# Designing a minibinder against a DUF971 protein

The target is a DUF971 domain-containing protein from Myxococcia.

Target sequence: MSDKQATEVRLDRDNGRVLITWDDESRLQYYLDDLRNQCPCASCQGHSPGEVEPPQVKGALLMNIAEVGNYALKFTWSDGHDTGIYTWSYLAKIGQPVIA

Starting minibinder: PIVIIRLRFKSGRTFVVERPLSELAGDGHGSPRLRRMFRFLRRIIRKNNAKSLTVILPKKFSRRDKRRADRLARRFRRFAKRQRIRLLLIANN

Folding the sequences together gives this model.
């Protein structure tokens, strides 16, 4: 399951998404709002137990994509948020197939 | 527009080179500077048992720059395959 490796990461600003191509030639897409709202950092995942759903971010803009070691990506968002470490396995889990 | 080329070694140490896209892509007839860069990278990869290669392509502001970036991406894919090294391309549109 986690044995595939990413070969390309593309910020597709015109369509508001990130595209990741894997070494099995599959492609996953991540619309920016979805990607931001699935940030795995403690702040985005941590909240009072069970009583309030976190606010949904709309209009997310991505400023930078950086590698974290060889195991993850870090995204820097226009609001300055950059604390999410998205492992390749997490990205493979949350991505949506690109439909031709 | 600047291309960033990063090698990561098993130690975690990195080696980074930055070059103009026009310098590496040339006019499509093959670039002596790109060939020199590949010889240099090959030597470093083999001497240090490099773990991975990342190539970060710049924003494309013209059709010419897009064609240059696409050609360069193909050259790096071929190079990485020959060196049996993992390649990650990051494209910032």
């Amino acid at each position: 399951m986690s044995d595939k490796q990413a070969t390309e990461v593309r910020l597709d600003r015109d369509n508001g998404r990130v595209l990741i191509t894997w070494d099995d030639e599959s492609r996953l897409q991540y619309y920016l709002d979805d990607l931001r709202n699935q940030c795995p950092c403690a702040s985005c995942q941590g909240h009072s137990p069970g009583e309030v759903e976190p606010p949904q971010v709309k209009g997310a803009l991505l400023m930078n994509i950086a590698e974290v070691g060889n195991y993850a990506l870090k995204f820097t968002w226009s609001d300055g948020h950059d604390t999410g470490i998205y492992t390749w396995s997490y990205l493979a889990k949350i991505g949506q197939p690109v439909i031709a | 527009p600047i291309v960033i080329i990063r090698l990561r070694f098993k130690s975690g140490r990195t080696f980074v080179v930055e070059r103009p896209l026009s310098e590496l892509a040339g006019d499509g007839h093959g670039s002596p500077r790109l060939r020199r860069m590949f010889r240099f990278l090959r030597r470093i990869i083999r001497k240090n048992n490099a773990k991975s290669l990342t190539v970060i392509l710049p924003k494309k502001f013209s059709r010419r720059d897009k064609r240059r970036a696409d050609r360069l991406a193909r050259r790096f894919r071929r190079f990485a395959k020959r060196q049996r090294i993992r390649l990650l391309l990051i494209a910032n549109n």

Every structure here is computed, and every statement about binding rests on a prediction of the interface, with nothing measured.

## The binder's fourth strand and its neighbors

Step 1 tries R6G+K51N+L88M, and predicted affinity falls sharply. In the starting binder, Arg6 forms a salt bridge with target Glu67, while Leu88 nestles against target Ala6, Thr7, Glu8, Glu67 and Trp88. Lys51 only grazes target Asn70. The mutant cannot be placed reliably on the target, so blaming the lost bridge or the altered fit at 88 is only an inference.

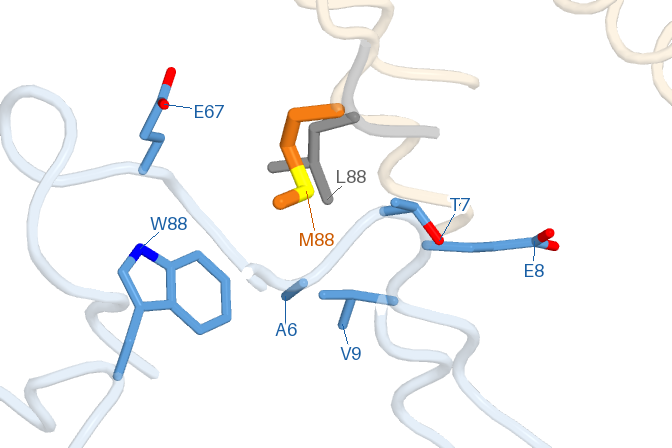
L88M near target Ala6, Thr7, Glu8, Val9, Glu67 and Trp88, with the old side chain gray, the new one orange and target residues blue. Here and below, any dashes link polar atoms that lie close in one sampled model; a bond that most other predictions lack is treated as absent in the text.

In step 2, K51E+L89V+A91E is predicted to be tolerated. Binder positions 89 and 91 pair with the target strand running from Thr7 to Leu11, and these backbone hydrogen bonds survive the new side chains. Glu51 gains a hydrogen bond to target Asn70, perhaps offset by Glu91 sitting near the like-charged target Glu8. The start remains the running best.

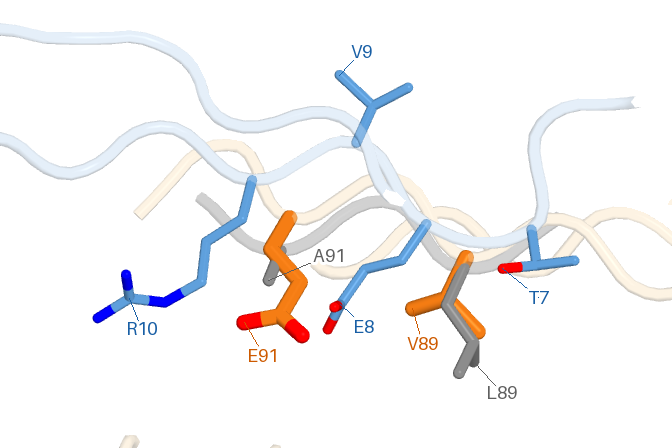
A91E and L89V beside target Thr7, Glu8, Val9 and Arg10.

L88Y+A91S, step 3, leaves predicted affinity about level and is not kept. The binder shifts, with Tyr88 now lying against target Val9, Ile65 and Leu73 and hydrogen-bonding to Glu67. Ser91 holds target Leu11 but lets go of Val9. Binder Arg6 and Thr54 lose target Glu67, though Lys51 takes over the salt bridge, which may compensate.

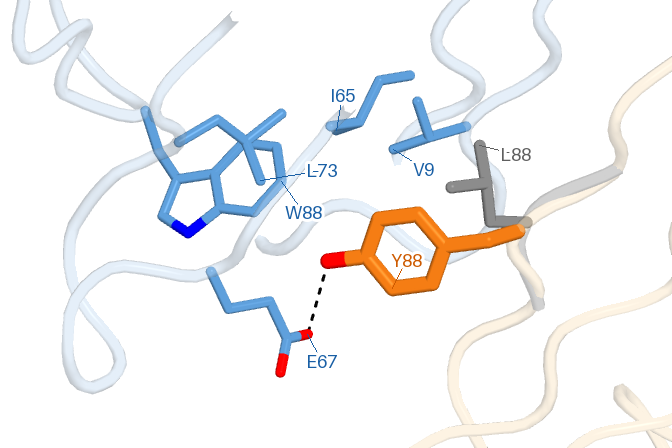
L88Y with target Val9, Ile65, Glu67, Leu73 and Trp88, the old binder laid onto the new pose.

Step 4, K59R+L89F, is also predicted to be tolerated, and the running best stands. Like the leucine before it, Phe89 pairs with the target backbone and leans on target Glu8. Arg59 makes no lasting contact, ending Lys59's close approach to target Arg13 without evident benefit.

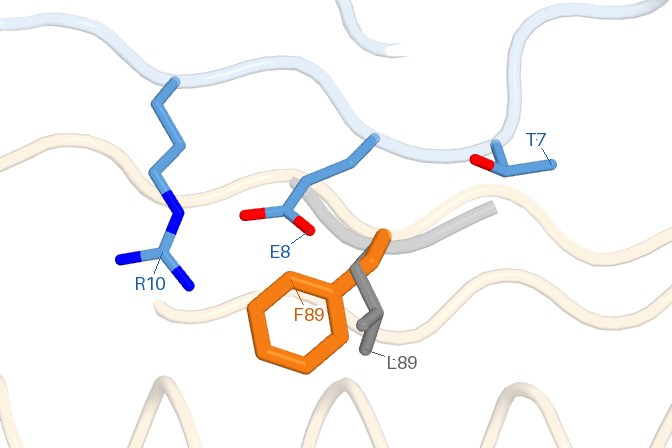
L89F next to target Thr7, Glu8 and Arg10.

With R86L+L87M in step 5, predicted affinity hardly moves, and the pair is set aside. The strand appears to slide along the target. Leu86 leaves the old arginine's place by target Gln5 for the patch Leu88 filled, and Met87 pairs with target Thr7 and Val9. Binder Ser52 replaces Arg6 and Thr54 at target Glu67, giving a different but apparently comparable arrangement.

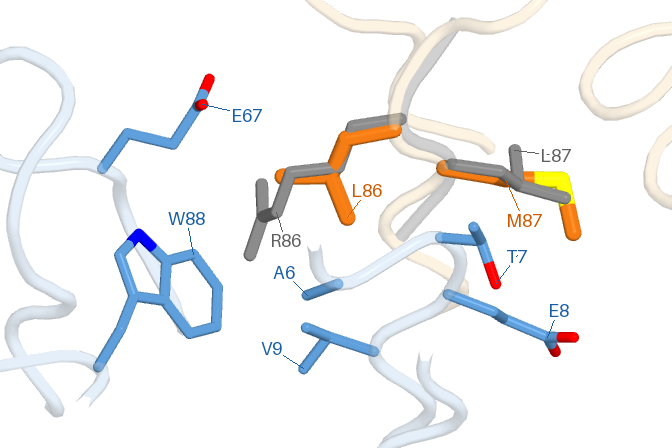
R86L and L87M with target Ala6, Thr7, Glu8, Val9, Glu67 and Trp88, the old binder laid onto the new pose.

## The binder's tail and the area around target Glu67

Step 6 brings R6H+N93R, which is predicted to be damaging. Histidine, shorter than arginine and mostly uncharged, drops the salt bridge to target Glu67. Arg93 trades the asparagine's hydrogen bonds with target Arg10 and Leu11 for a backbone bond to Arg13. Either loss could be responsible.

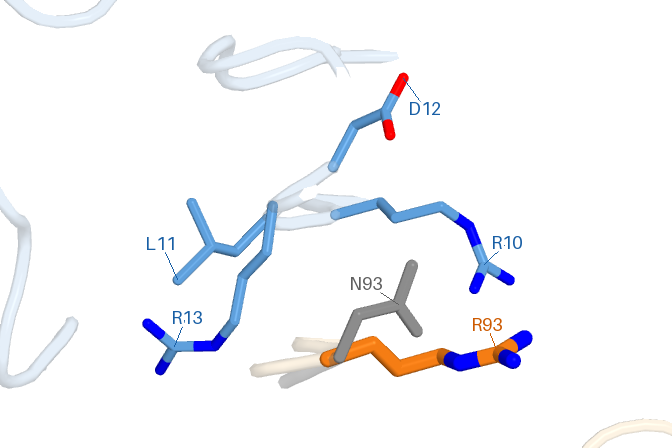
N93R near target Arg10, Leu11, Asp12 and Arg13.

Predicted affinity rises in step 7 with T54S+N92E, the new running best. Asn92 only brushed the target, whereas the longer, negative Glu92 rests against target Leu11 and forms a salt bridge with Arg13. Ser54 keeps the hydrogen bond to target Glu67 but loses threonine's snug contact. The new charge pair is the likelier cause, though it is not tested alone.

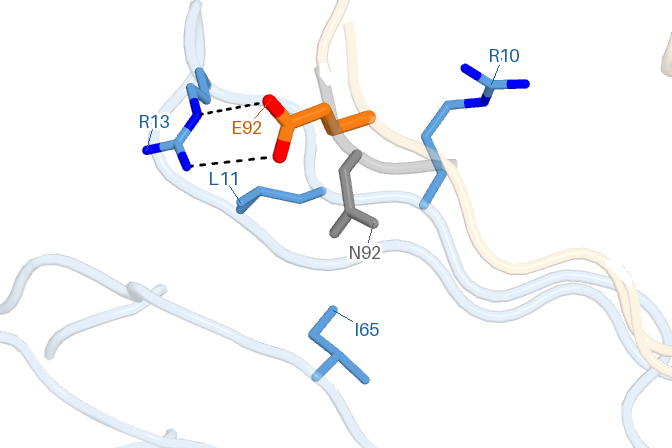
N92E among target Arg10, Leu11, Arg13 and Ile65.

Step 8, R6E+L88A, is predicted to be severely damaging. Glu6 replaces attraction to target Glu67 with a like-charge encounter at Glu8, and Ala88 no longer holds the patch by target Trp88, probably because it is too small. The binder shifts, and its Ser54 loses target Glu67 too.

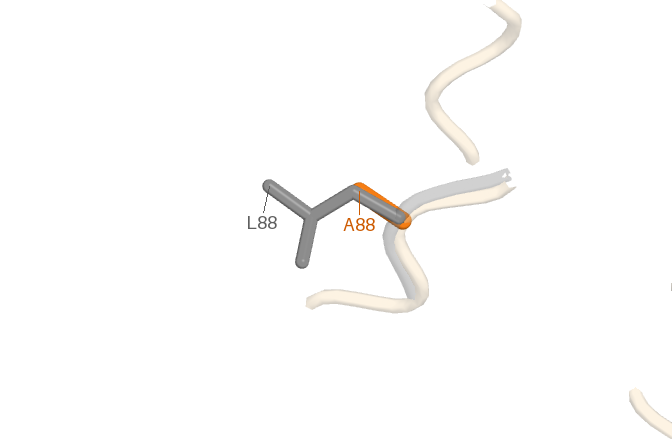
L88A, with the old binder laid onto the new pose and no target residue close enough to draw.

Next, in step 9, S54T+L87F is predicted to be advantageous and is carried forward. The restored threonine both hydrogen-bonds to target Glu67 and presses against it, while Phe87 skims target Ala6 and Thr7 as leucine did. Elsewhere, binder Ser52 and Asn93 gain hydrogen bonds to target Asn70 and Asp14, respectively. The contacts do not settle which mutation matters more.

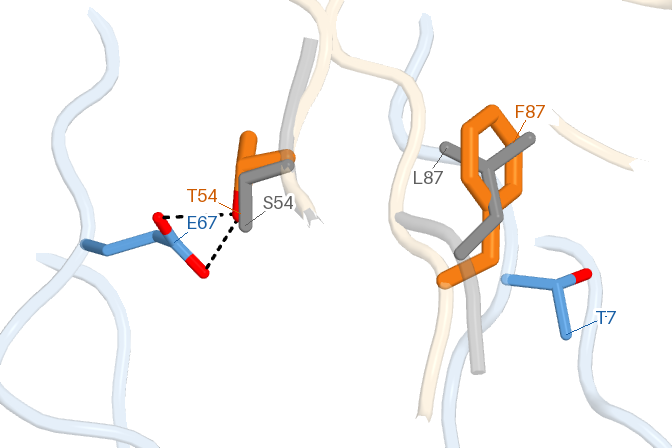
S54T and L87F with target Thr7 and Glu67.

For step 10, R77W+I90P+E92M, predicted affinity falls steeply. Trp77 still hydrogen-bonds to target Glu8 but cannot form arginine's salt bridge, and Met92 gives up the bridge to target Arg13. Pro90 gains contact with target Ile65, yet proline lacks a backbone NH and tends to distort strands. The binder moves, and its Arg6 and Thr54 part from target Glu67.

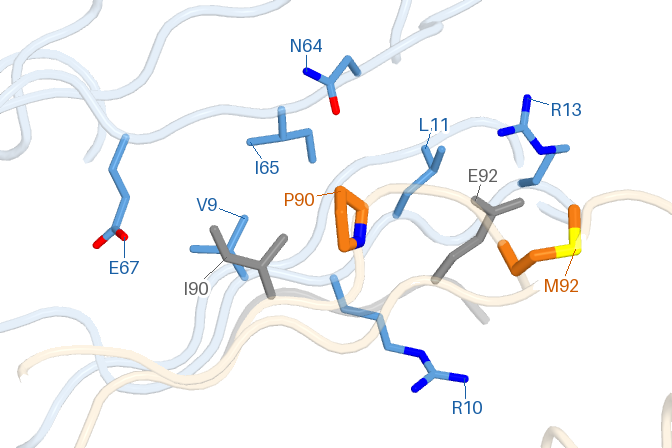
E92M and I90P near target Val9, Arg10, Leu11, Arg13, Asn64, Ile65 and Glu67.

## The third helix and the loops

K66R+R86L+A91E, step 11, is predicted to be damaging. Binder Arg66 swaps a like-charge contact with target Arg10 for a salt bridge to Asp14, but the pose changes. As in step 5, Leu86 takes over the patch by target Trp88, and binder Arg6 loses target Glu67. Glu91 leaves its position's backbone pairing with target Val9 and Leu11 and lands near negative Asp14. Slippage of the strand plausibly outweighs the new bridge.

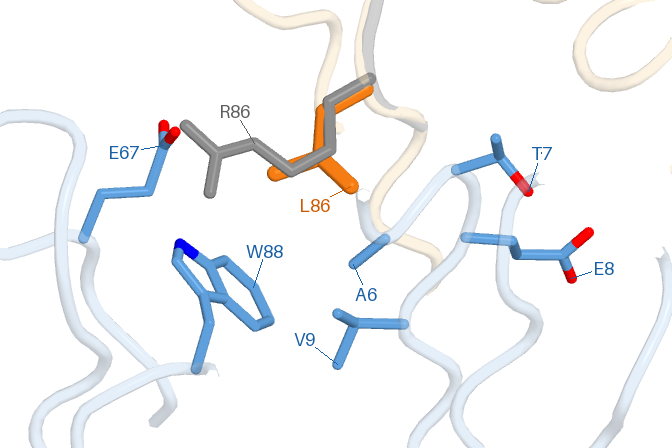
R86L with target Ala6, Thr7, Glu8, Val9, Glu67 and Trp88, the old binder laid onto the new pose.

Step 12 makes K51S+R77K+R86G, and predicted affinity holds steady, so the running best is unchanged. Ser51 loses target Asn70, Gly86 loses Gln5 and Asn70, and Lys77 fails to keep the salt bridge to target Glu8. These contacts seem dispensable, although binder Ala91 and Asn93 may compensate by engaging target Arg10.

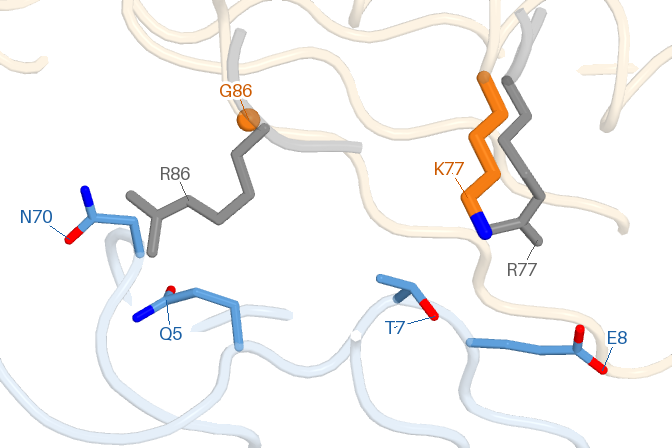
R86G and R77K near target Gln5, Thr7, Glu8 and Asn70.

In step 13, P1D+R6K+P58L raises predicted affinity and becomes the running best. Position 1 stays clear of the target, and Lys6 preserves the salt bridge to target Glu67. Where Pro58 made no stable contact, Leu58 settles against target Leu11, Asn64 and Ile65. Covering this largely nonpolar surface is the most plausible source of the gain, though the mutations are not separated.

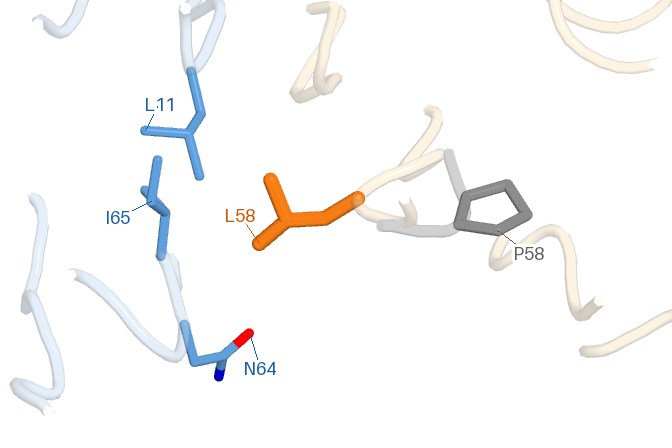
P58L against target Leu11, Asn64 and Ile65, the old binder laid onto the new pose.

## Around target Arg10 and Leu11

Predicted affinity falls in step 14 with K66R+L89R. Arg89 keeps the backbone pairing and forms a salt bridge with target Glu8, but binder Arg77 loses its own bridge to that residue. Arg89 also sits near target Arg10, as position 66 still does. The likely result is extra repulsion with no net gain in charge pairing.

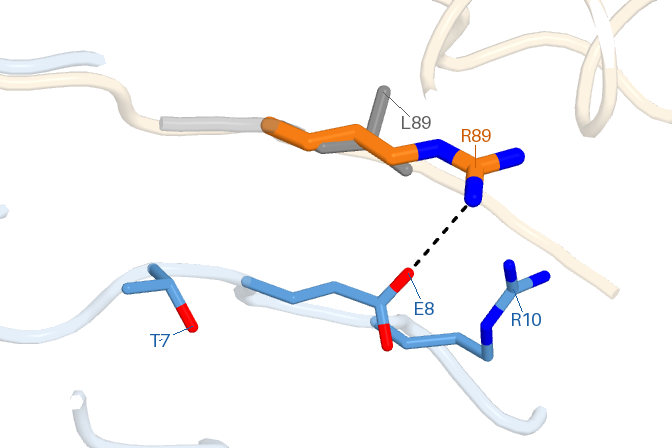
L89R beside target Thr7, Glu8 and Arg10.

Step 15, L58F+E92S, is predicted to be tolerated but is not adopted. Phe58 covers the same surface as leucine and extends to target Met63. Ser92 still touches target Leu11, with a hydrogen bond to Arg13 in place of the salt bridge. Both positions may be accommodating, or a gain at one may mask a loss at the other.

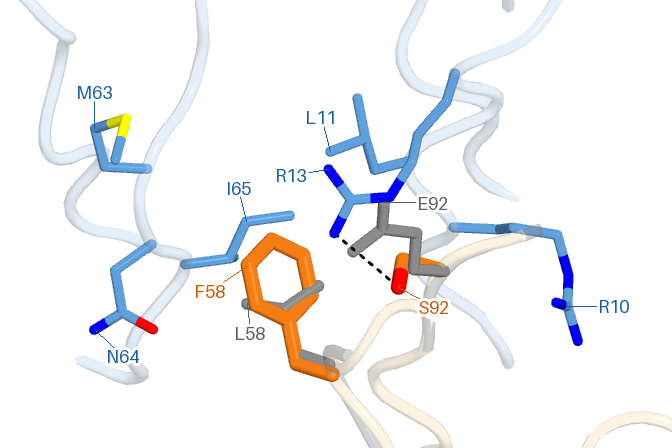
L58F and E92S with target Arg10, Leu11, Arg13, Met63, Asn64 and Ile65.

K6Y+L89E+A91F, in step 16, is predicted to be strongly damaging. No trustworthy complex emerges, so the reasons are inferred. Tyr6 lacks the charge that paired with target Glu67, Glu89 would face the negative target Glu8, and Phe91 adds bulk where alanine paired with target Val9 and Leu11.

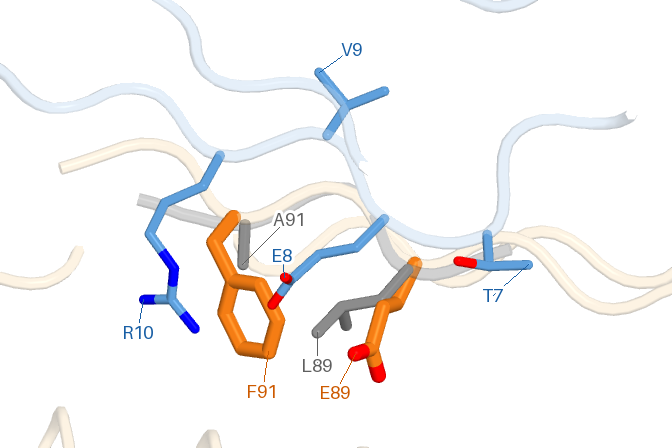
L89E and A91F near target Thr7, Glu8, Val9 and Arg10.

## What this target wants from a binder

The best design overall comes from step 13 and differs from the start by P1D+R6K+P58L+L87F+N92E. Its predicted affinity is far higher, and its interface is modelled with confidence.

Final minibinder: DIVIIKLRFKSGRTFVVERPLSELAGDGHGSPRLRRMFRFLRRIIRKNNAKSLTVILLKKFSRRDKRRADRLARRFRRFAKRQRIRFLLIAEN

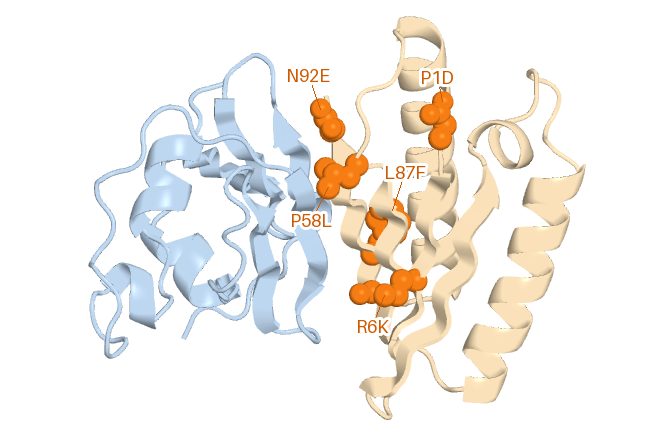
The final complex, with the target pale blue, the binder pale orange and side chains that differ from the start as orange spheres.

The predictions favor a binder strand whose positions 89, 91 and 93 pair with the backbone of target Thr7, Val9 and Leu11. Leucine, valine or phenylalanine suits position 89, while alanine at 91 and asparagine at 93 are the best-supported choices. Leu88 fills the patch by target Trp88, and leucine or phenylalanine at 58 covers target Leu11 and Ile65.

Around this core, the predictions favor arginine or lysine at binder position 6 and threonine at 54, both facing target Glu67. Position 92 suits a polar partner for target Arg13, either glutamate or possibly serine. Binder side chains at 51, 77 and 86 appear less essential.

The main thing to avoid is removing the positive charge at binder position 6, since predicted affinity falls in every such variant, though always alongside other mutations. With the same caveat, the predictions disfavor alanine or methionine at 88, charged residues at 89, proline at 90 and a bulky ring at 91.